The starting design is an antibody Fv that lies along the helices of ZapA, a bacterial cell division protein. Its heavy chain covers much of an early helix, while both chains reach onto a later one.

The target sequence: MSIMQKPIEVTILGQKFVIKSDSDESYVREVAAFVDQKMNDVLQKTKSVSNLNVAILSAMNIADEYFSYKKKKDQSVQAVEKKIGEMIELVDLHL

The starting design: VH: QVQLVQSGAEVKKPGASVKVSCKASGYPFSFYPIHWVRQAPGQRLEWMGDILPFDGDTGYNQKFKGRVTITRDTSASTAYMELSSLRSEDTAVYYCAREFTGGYVSWGQGTLVTVSS VL: DIVMTQSPLSLPVTPGEPASISCRSRQSLLSWLGIARLAWYLQKPGQSPQLLIYKGSDRASGVPDRFSGSGSGTDFTLKISRVEAEDVGVYYCFQSLYFPDTFGGGTKLEIK

Co-folded model of the target and the binder:
Amino acid sequence: MSIMQKPIEVTILGQKFVIKSDSDESYVREVAAFVDQKMNDVLQKTKSVSNLNVAILSAMNIADEYFSYKKKKDQSVQAVEKKIGEMIELVDLHL
Amino acid sequence: QVQLVQSGAEVKKPGASVKVSCKASGYPFSFYPIHWVRQAPGQRLEWMGDILPFDGDTGYNQKFKGRVTITRDTSASTAYMELSSLRSEDTAVYYCAREFTGGYVSWGQGTLVTVSS
Amino acid sequence: DIVMTQSPLSLPVTPGEPASISCRSRQSLLSWLGIARLAWYLQKPGQSPQLLIYKGSDRASGVPDRFSGSGSGTDFTLKISRVEAEDVGVYYCFQSLYFPDTFGGGTKLEIK
Repeated sequence: MSIMQKPIEVTILGQKFVIKSDSDESYVREVAAFVDQKMNDVLQKTKSVSNLNVAILSAMNIADEYFSYKKKKDQSVQAVEKKIGEMIELVDLHL
Repeated sequence: QVQLVQSGAEVKKPGASVKVSCKASGYPFSFYPIHWVRQAPGQRLEWMGDILPFDGDTGYNQKFKGRVTITRDTSASTAYMELSSLRSEDTAVYYCAREFTGGYVSWGQGTLVTVSS
Repeated sequence: DIVMTQSPLSLPVTPGEPASISCRSRQSLLSWLGIARLAWYLQKPGQSPQLLIYKGSDRASGVPDRFSGSGSGTDFTLKISRVEAEDVGVYYCFQSLYFPDTFGGGTKLEIK
């Protein structure tokens, strides 16, 4: 049994890459565009000429955004759980 | 380039619902959160909630939870915010905004929702 | 909710003079990498807000370099080196490290 992987050409920092994936082509292109935008933001801010340094800093920024997002989602769940607990207490008082 | 175009102004009675649309263009819609922010006349900006279009995951400000529903249609690159059980204090301009790297870099033009008897 | 305290609430400025706006929180707004999740917005009369500063000190695209942001984890400052007529509006600080996202009360900058 073979799975067909399509070659998908993307551009990141003005350079072309071929990505082989059995994922949807529009998904792959959107991920590449997201990465490209993050890298260009870093390039604009750092005045670095090294693509390797831009990539490393971009990876660190993406990781920080991911962990910050995860922390905020945990806080959001805790806020809902606290509100539900307060509602349960009010119902108990009125029974 | 990047645009967020919102639906037009609405006049509603108390107890009704309103649904505001926000059509996005010029960027990869799926991977950037869309936030909803409102501003009552003369008041500060107030965050209502957000959605990540990729998976539809939402977060709601507890002040509005139970009344706010945020959804999206990825094929139309459009986010929606529905506010139910409207009250006069819900009269405000409602904005959608796209987050990029810790800031809301693109904002819709705003949608005035007026709630009056 | 994280309270964002701005001062002053009203800031009349003579054109060409500097302006400074303070924003404080009780909790640090630094991520574990030390990146500030603090932004500044300007809302000009009749317009949507526009991003000026993100990550505490980074200028958004197209923002003039007379705008600068600085800060230490709980105390942040927006400075305008020389105020121009187009800078009139309400300035908001904003945090996005803690849920829910919160804005400051605003600082109205006006020309005297």

Antibody residues carry the prefix H: or L: and are numbered sequentially along each chain, not by an antibody scheme. Residues without a prefix belong to ZapA. Every structure and outcome here is computed, with a model's rating of the interface standing in for an experiment.

In CDR-H1, H:Phe31 and H:Tyr32 rest on the stretch from Tyr27 to Gln37. CDR-L1 covers Met60, Asp64 and Phe67, and the CDR-L2 region meets Asp41 and Lys45. Two aspartates pair with target lysines: H:Asp57 with Lys73, and L:Asp101 with Lys72. Each mutant is built on the running best and compared with it, and its swaps are kept only if it comes out ahead.

The first mutant combines H:p.Pro28Val and L:p.Phe99Ile, and the predicted effect is strongly negative. H:Pro28 normally sits against Glu30 and Ala33, while L:Phe99 in CDR-L3 lies on Gln75 and Ser76. The model cannot place the mutant reliably, so there are no new contacts to read. Losing either the proline's rigidity or the flat aromatic face could be responsible.

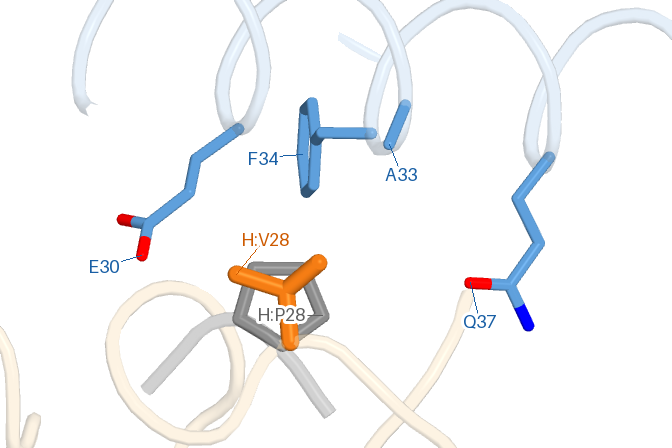
H:p.Pro28Val near Glu30, Ala33, Phe34 and Gln37, with the old side chain in gray, the new one in orange and target residues in blue. Each close-up shows one of several predicted models, with close polar atoms joined by dashes; the text follows the consensus of the predictions, so the two can differ.

Next come H:p.Phe31Asp and H:p.Arg98His, with a large negative predicted effect. H:Phe31 nestles among Tyr27, Glu30, Val31 and Phe34, whereas H:Arg98 only grazes Gln37. Again no dependable binding mode emerges. A carboxylate in a mostly greasy patch, beside a glutamate, is the natural suspect, though the arginine may also support the shape of CDR-H3.

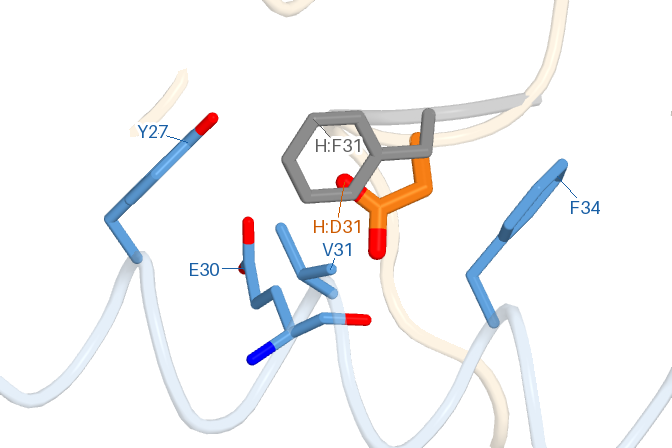
H:p.Phe31Asp laid onto the earlier design's pose, with Tyr27, Glu30, Val31 and Phe34.

For L:p.Trp32Phe, L:p.Ser96Trp and L:p.Asp101Trp together, the predicted effect is sharply negative. The original residues provide packing on Phe67, a backbone hydrogen bond to Lys72 and the salt bridge to that same lysine. The mutant's placement is too uncertain to interpret, but two bulky indoles plausibly crowd a site that had small, polar partners.

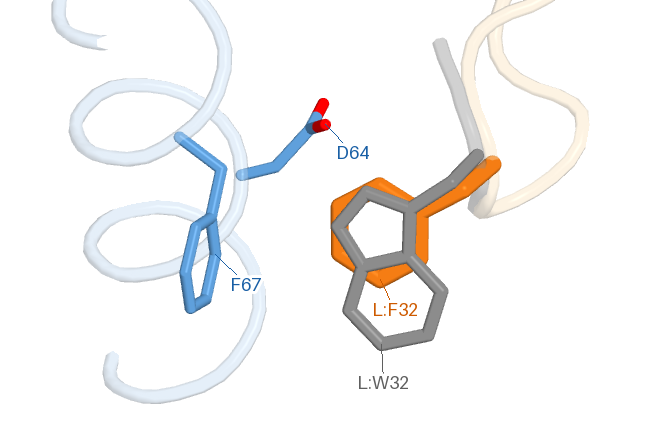
L:p.Trp32Phe with Asp64 and Phe67.

The single swap L:p.Leu97Trp has a positive predicted effect. The CDR-L3 leucine only brushes Ser68, Lys72 and Gln75. Tryptophan settles against Ser68 and Lys71 and makes a backbone hydrogen bond to Lys71, which L:Trp32 now packs on too. A lysine's long hydrocarbon stem is a good surface for aromatic rings, and the larger side chain seems to fill space the leucine left open. This becomes the running best.

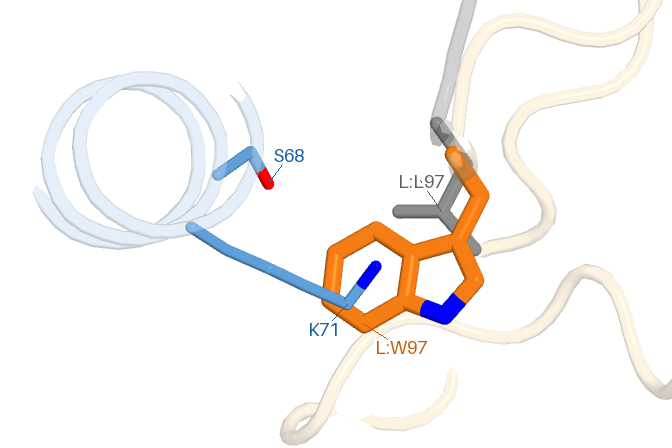
L:p.Leu97Trp with Ser68 and Lys71.

With L:p.Asp101Asn, the predicted effect is negative. Asparagine keeps the shape of aspartate but drops the charge, and the salt bridge to Lys72 dwindles to a passing touch. The backbone hydrogen bond from L:Ser96 goes as well. Lys72 finds H:Asp50 and L:Phe99 instead, apparently without making up the loss, which suggests that the charge at this position matters.

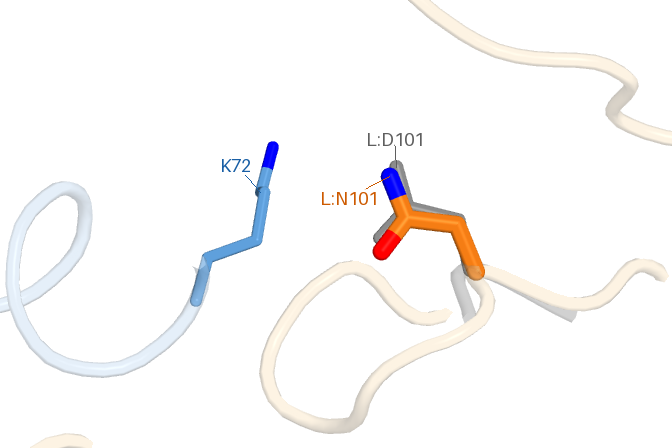
L:p.Asp101Asn with Lys72.

Combining H:p.Tyr27Met, L:p.Ser31Ala and L:p.Tyr54Val gives a roughly neutral predicted effect. The methionine skims Gln37, as the tyrosine did. Alanine gives up the hydrogen bond to Asp64, and valine abandons Asp41 and Lys45. Bonds from H:Thr101 to Glu65 and from L:Arg59 to Lys45 also vanish, while H:Phe29 and H:Ser30 bond to Glu30. Those gains may offset the losses, or the lost contacts may be worth little. The running best stays.

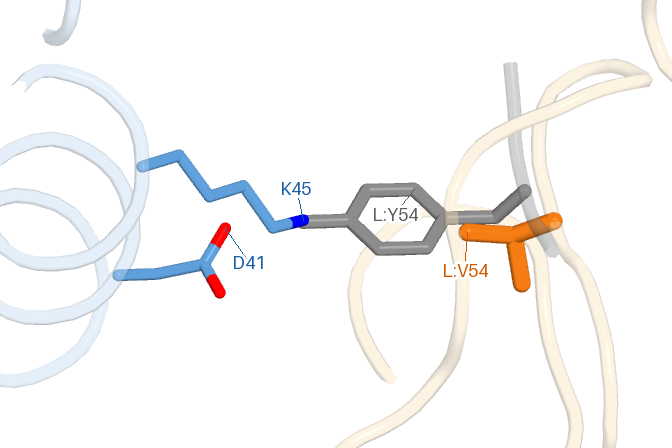
L:p.Tyr54Val with Asp41 and Lys45.

The pair H:p.Pro28Tyr and L:p.Trp97Tyr comes out negative in the prediction. H:Tyr28 leaves Ala33 and lies on Ser26, Tyr27 and Glu30. L:Tyr97 keeps its contacts with Lys71 but no longer covers Ser68, and L:Trp32 slips off Lys71 while gaining a hydrogen bond to Asp64. The smaller ring may undo part of the tryptophan's packing, although the two swaps cannot be separated here.

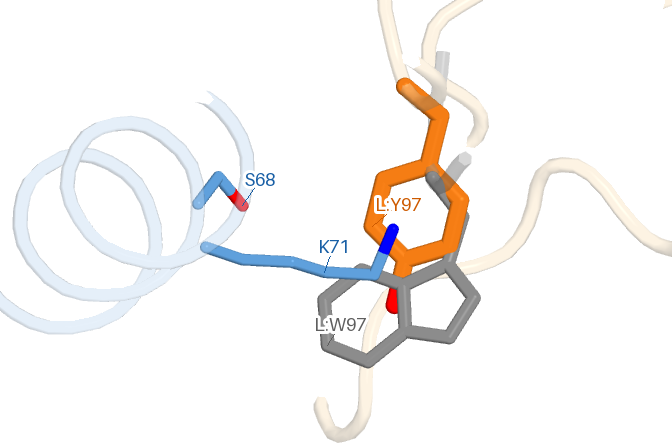
L:p.Trp97Tyr with Ser68 and Lys71.

A large negative effect is predicted for L:p.Arg37Ser with L:p.Phe99Arg. The serine loses the arginine's faint contact with Glu65 and Ser68. L:Arg99 leaves the phenylalanine's place on Gln75 and Ser76 to lie against Lys72, and the salt bridge from L:Asp101 breaks. A positive charge beside that lysine probably disturbs its pairing.

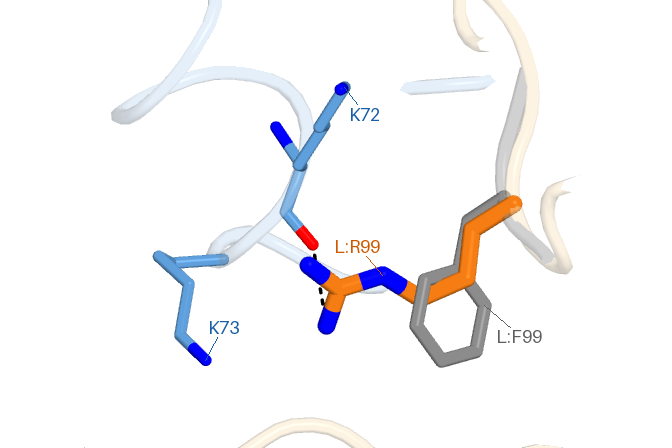
L:p.Phe99Arg with Lys72 and Lys73, the old binder laid onto the new pose.

The next mutant carries H:p.Pro28Leu, L:p.Tyr54Trp and L:p.Ser96Gly, and its predicted effect is heavily negative. These positions had touched Glu30 and Ala33, Asp41 and Lys45, and Lys72, respectively. The model finds no convincing arrangement for the mutant. Removing a proline and adding a glycine could loosen two loops at once, but that is conjecture.

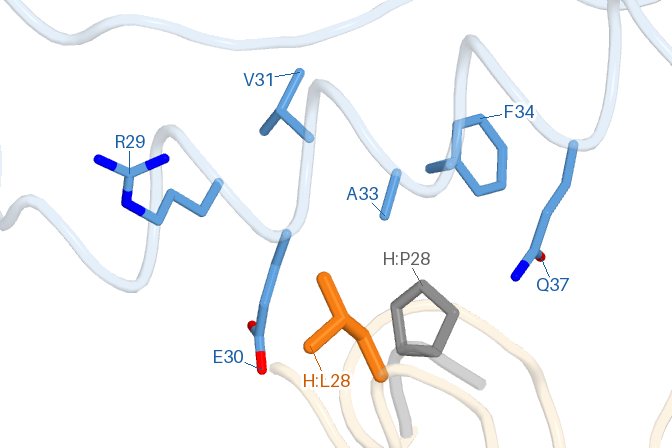
H:p.Pro28Leu laid onto the earlier design's pose, near Glu30, Ala33, Phe34 and Gln37.

When H:p.Phe31Ile joins H:p.Asp57Val, the predicted effect is negative. Isoleucine holds on to Glu30 and Phe34 but misses Tyr27 and Val31. In CDR-H2, valine merely leans on Lys73, where aspartate made a salt bridge and also hydrogen bonded to Tyr69. H:Asp50 takes over the pairing with Lys73, and L:Ser96 lets go of Lys72. Hydrophobicity alone seems a poor substitute for a broad ring and a well-placed charge.

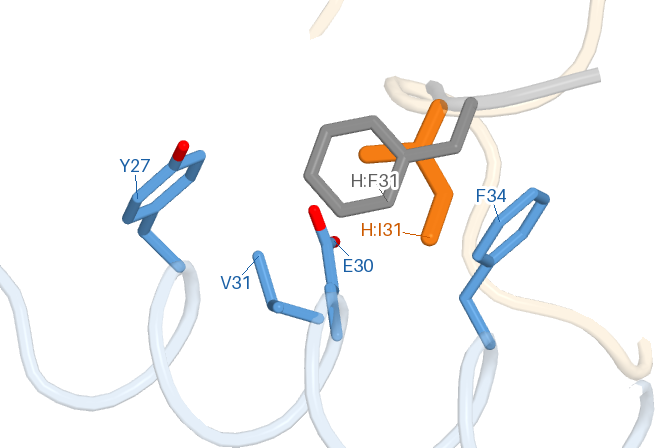
H:p.Phe31Ile with Tyr27, Glu30, Val31 and Phe34.

L:p.Ala60Leu leaves the prediction essentially unchanged. The CDR-L2 alanine has no lasting contact with ZapA, and leucine only just reaches Lys45. Elsewhere, L:Phe99 picks up Ala79. The position looks too peripheral for this extra bulk to matter, and the swap is not kept.

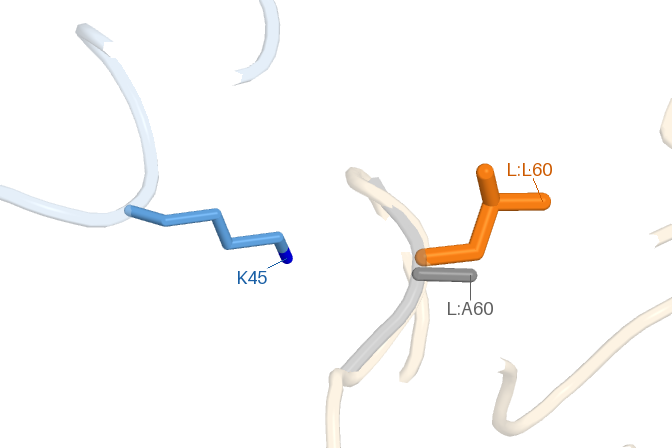
L:p.Ala60Leu with Lys45.

In CDR-L1, L:p.Leu33Phe plus L:p.Ile35Glu has a negative predicted effect. Phenylalanine covers Met60 and Asp64 just as leucine did. The glutamate, however, puts a negative charge next to Asp64, where isoleucine had packed. Hydrogen bonds from L:Ser31, L:Tyr54 and H:Thr101 disappear, even as CDR-H1 gains contacts with Glu30 and Phe34. Repulsion between the two acids is the likeliest cause.

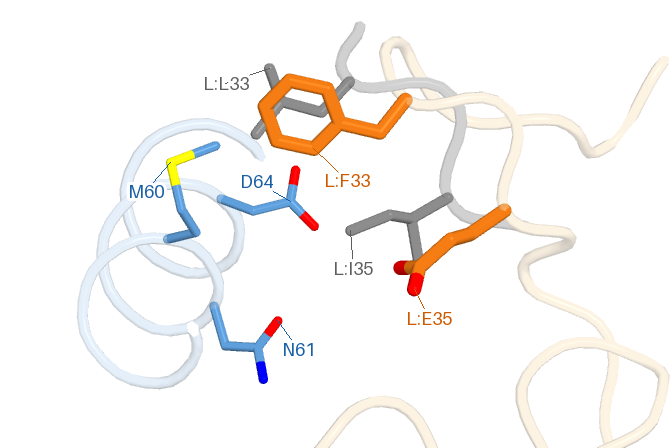
L:p.Leu33Phe and L:p.Ile35Glu with Met60, Asn61 and Asp64.

For H:p.Thr101Asn with L:p.Asp58Tyr, the predicted effect is positive. The CDR-H3 threonine bonded to Glu65, and asparagine turns instead to Lys38 and Asp41. Its amide both accepts and donates hydrogen bonds, which suits a neighboring base and acid. L:Tyr58 packs on Lys45 as the aspartate did, but offers a broader face. H:Phe100 trades Asp41 for Phe34, and H:Ser30 bonds to Glu30. Either swap could account for the gain, and both enter the running best.

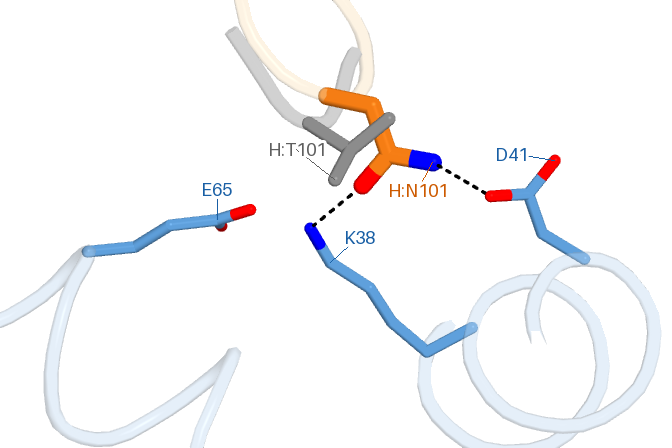
H:p.Thr101Asn with Lys38, Asp41 and Glu65.

Together, H:p.Tyr32His, L:p.Arg37Leu and L:p.Asp101Ile have a strongly negative predicted effect. Histidine preserves the hydrogen bond to Gln37 but loses the packing there and on Phe34. In the running best, L:Arg37 now forms a salt bridge with Asp64 and a hydrogen bond with Ser68, and leucine can make neither. L:Ile101 hardly reaches Lys72, and L:Ser96 loses its bond, echoing the asparagine at this position. A new salt bridge from L:Lys55 to Glu65 appears unable to compensate.

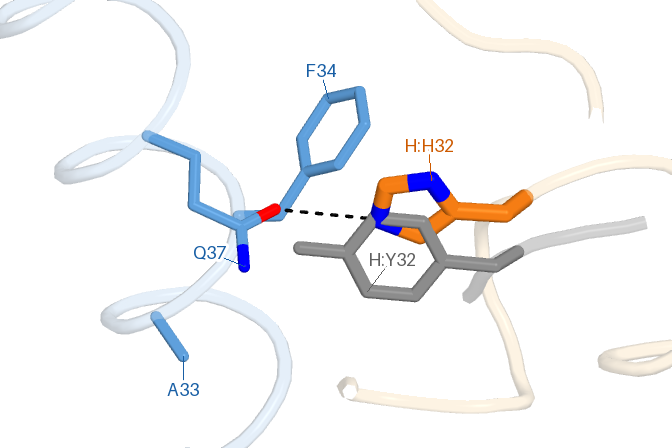
H:p.Tyr32His with Ala33, Phe34 and Gln37.

Three swaps in CDR-H1, H:p.Pro28Tyr, H:p.Ser30Arg and H:p.Pro33Phe, give a positive predicted effect. H:Tyr28 spans Glu30 and Ala33, where the proline had come to touch only Glu30. H:Arg30 replaces serine's hydrogen bonds to Glu30 with a salt bridge, bonds to Ser26 and lies along Tyr27. H:Phe33 reaches Tyr69 from a previously idle position, while H:Phe100 loses Phe34. Longer side chains and a complementary charge seem to make fuller use of this surface. The same tyrosine appeared earlier in a mutant that fell behind, so its own contribution is unclear. All three are carried forward.

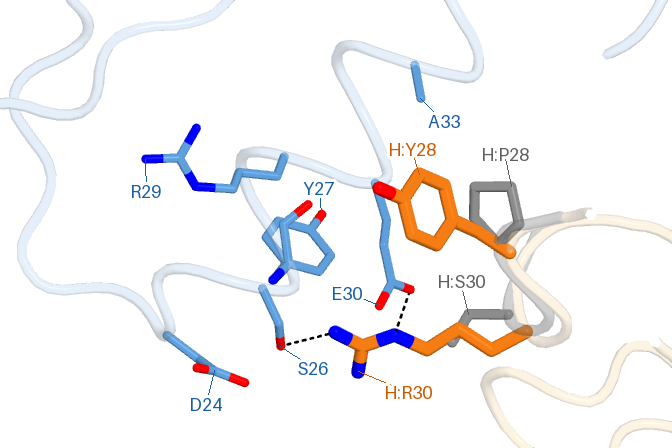
H:p.Ser30Arg and H:p.Pro28Tyr with Ser26, Tyr27, Glu30 and Ala33.

With H:p.Tyr28Asn, L:p.Leu33Pro and L:p.Tyr98Arg, the prediction shows a large negative effect. The swaps remove the ring on Glu30 and Ala33, the leucine on Met60 and Asp64, and a tyrosine that lightly touches Lys71, Lys72 and Gln75. No trustworthy complex results. Proline might distort CDR-L1, and arginine might be repelled by the lysines.

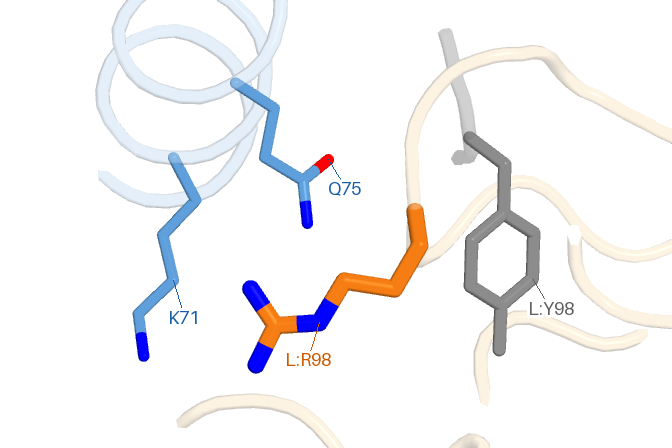
L:p.Tyr98Arg with Lys71 and Gln75.

On its own, L:p.Ser31Tyr has a negative predicted effect. Tyrosine keeps the serine's hydrogen bond to Asp64, packs on that residue and adds a bond to Ser68. L:Trp32 gains Met60, but L:Ile35 is no longer against Asp64. The contacts look richer, so they do not readily explain the result. Perhaps the ring crowds the loop, which would fit with alanine being tolerated here in an earlier combination.

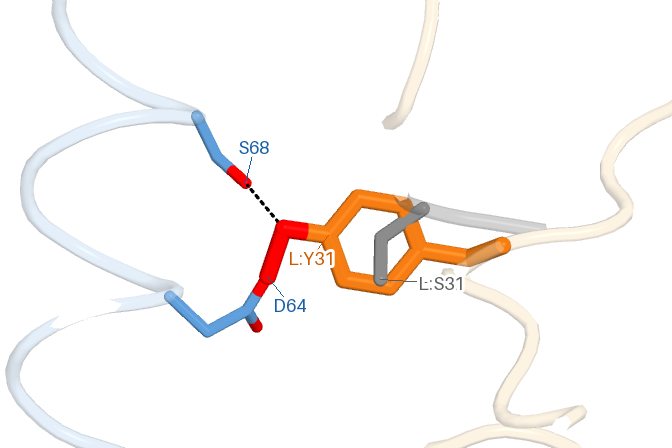
L:p.Ser31Tyr with Asp64 and Ser68.

The best design overall therefore carries L:p.Leu97Trp, H:p.Thr101Asn, L:p.Asp58Tyr, H:p.Pro28Tyr, H:p.Ser30Arg and H:p.Pro33Phe. It is predicted to be far better than the start, with a confidently modelled interface.

Its sequences: VH: QVQLVQSGAEVKKPGASVKVSCKASGYYFRFYFIHWVRQAPGQRLEWMGDILPFDGDTGYNQKFKGRVTITRDTSASTAYMELSSLRSEDTAVYYCAREFNGGYVSWGQGTLVTVSS VL: DIVMTQSPLSLPVTPGEPASISCRSRQSLLSWLGIARLAWYLQKPGQSPQLLIYKGSYRASGVPDRFSGSGSGTDFTLKISRVEAEDVGVYYCFQSWYFPDTFGGGTKLEIK

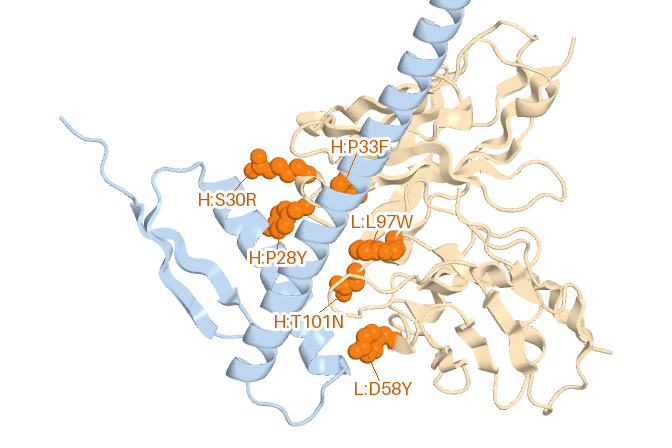
The whole final complex, with ZapA in pale blue, the antibody in pale orange and side chains that differ from the start as orange spheres.

On ZapA's early helix, the predictions favor broad aromatic side chains at H:31 and H:32, over the patch from Tyr27 to Gln37. They also favor two sets of swaps, each tested only as a group. One puts aromatics at H:28 and H:33 with an arginine at H:30 facing Glu30. The other puts an amide at H:101, between Lys38 and Asp41, with a tyrosine at L:58 on Lys45.

On the later helix, the clearest preferences come from single swaps: tryptophan at L:97 against Ser68 and Lys71, aspartate at L:101 for Lys72, and serine over tyrosine at L:31. Combined swaps also argue for keeping an acid at H:57 for Lys73, a phenylalanine at L:99, and hydrophobic side chains at L:33 and L:35. The predictions disfavor acids beside Asp64 or in the H:31 patch, arginines near Lys71 and Lys72, and bulky or greasy replacements for the partners of Lys72 and Lys73.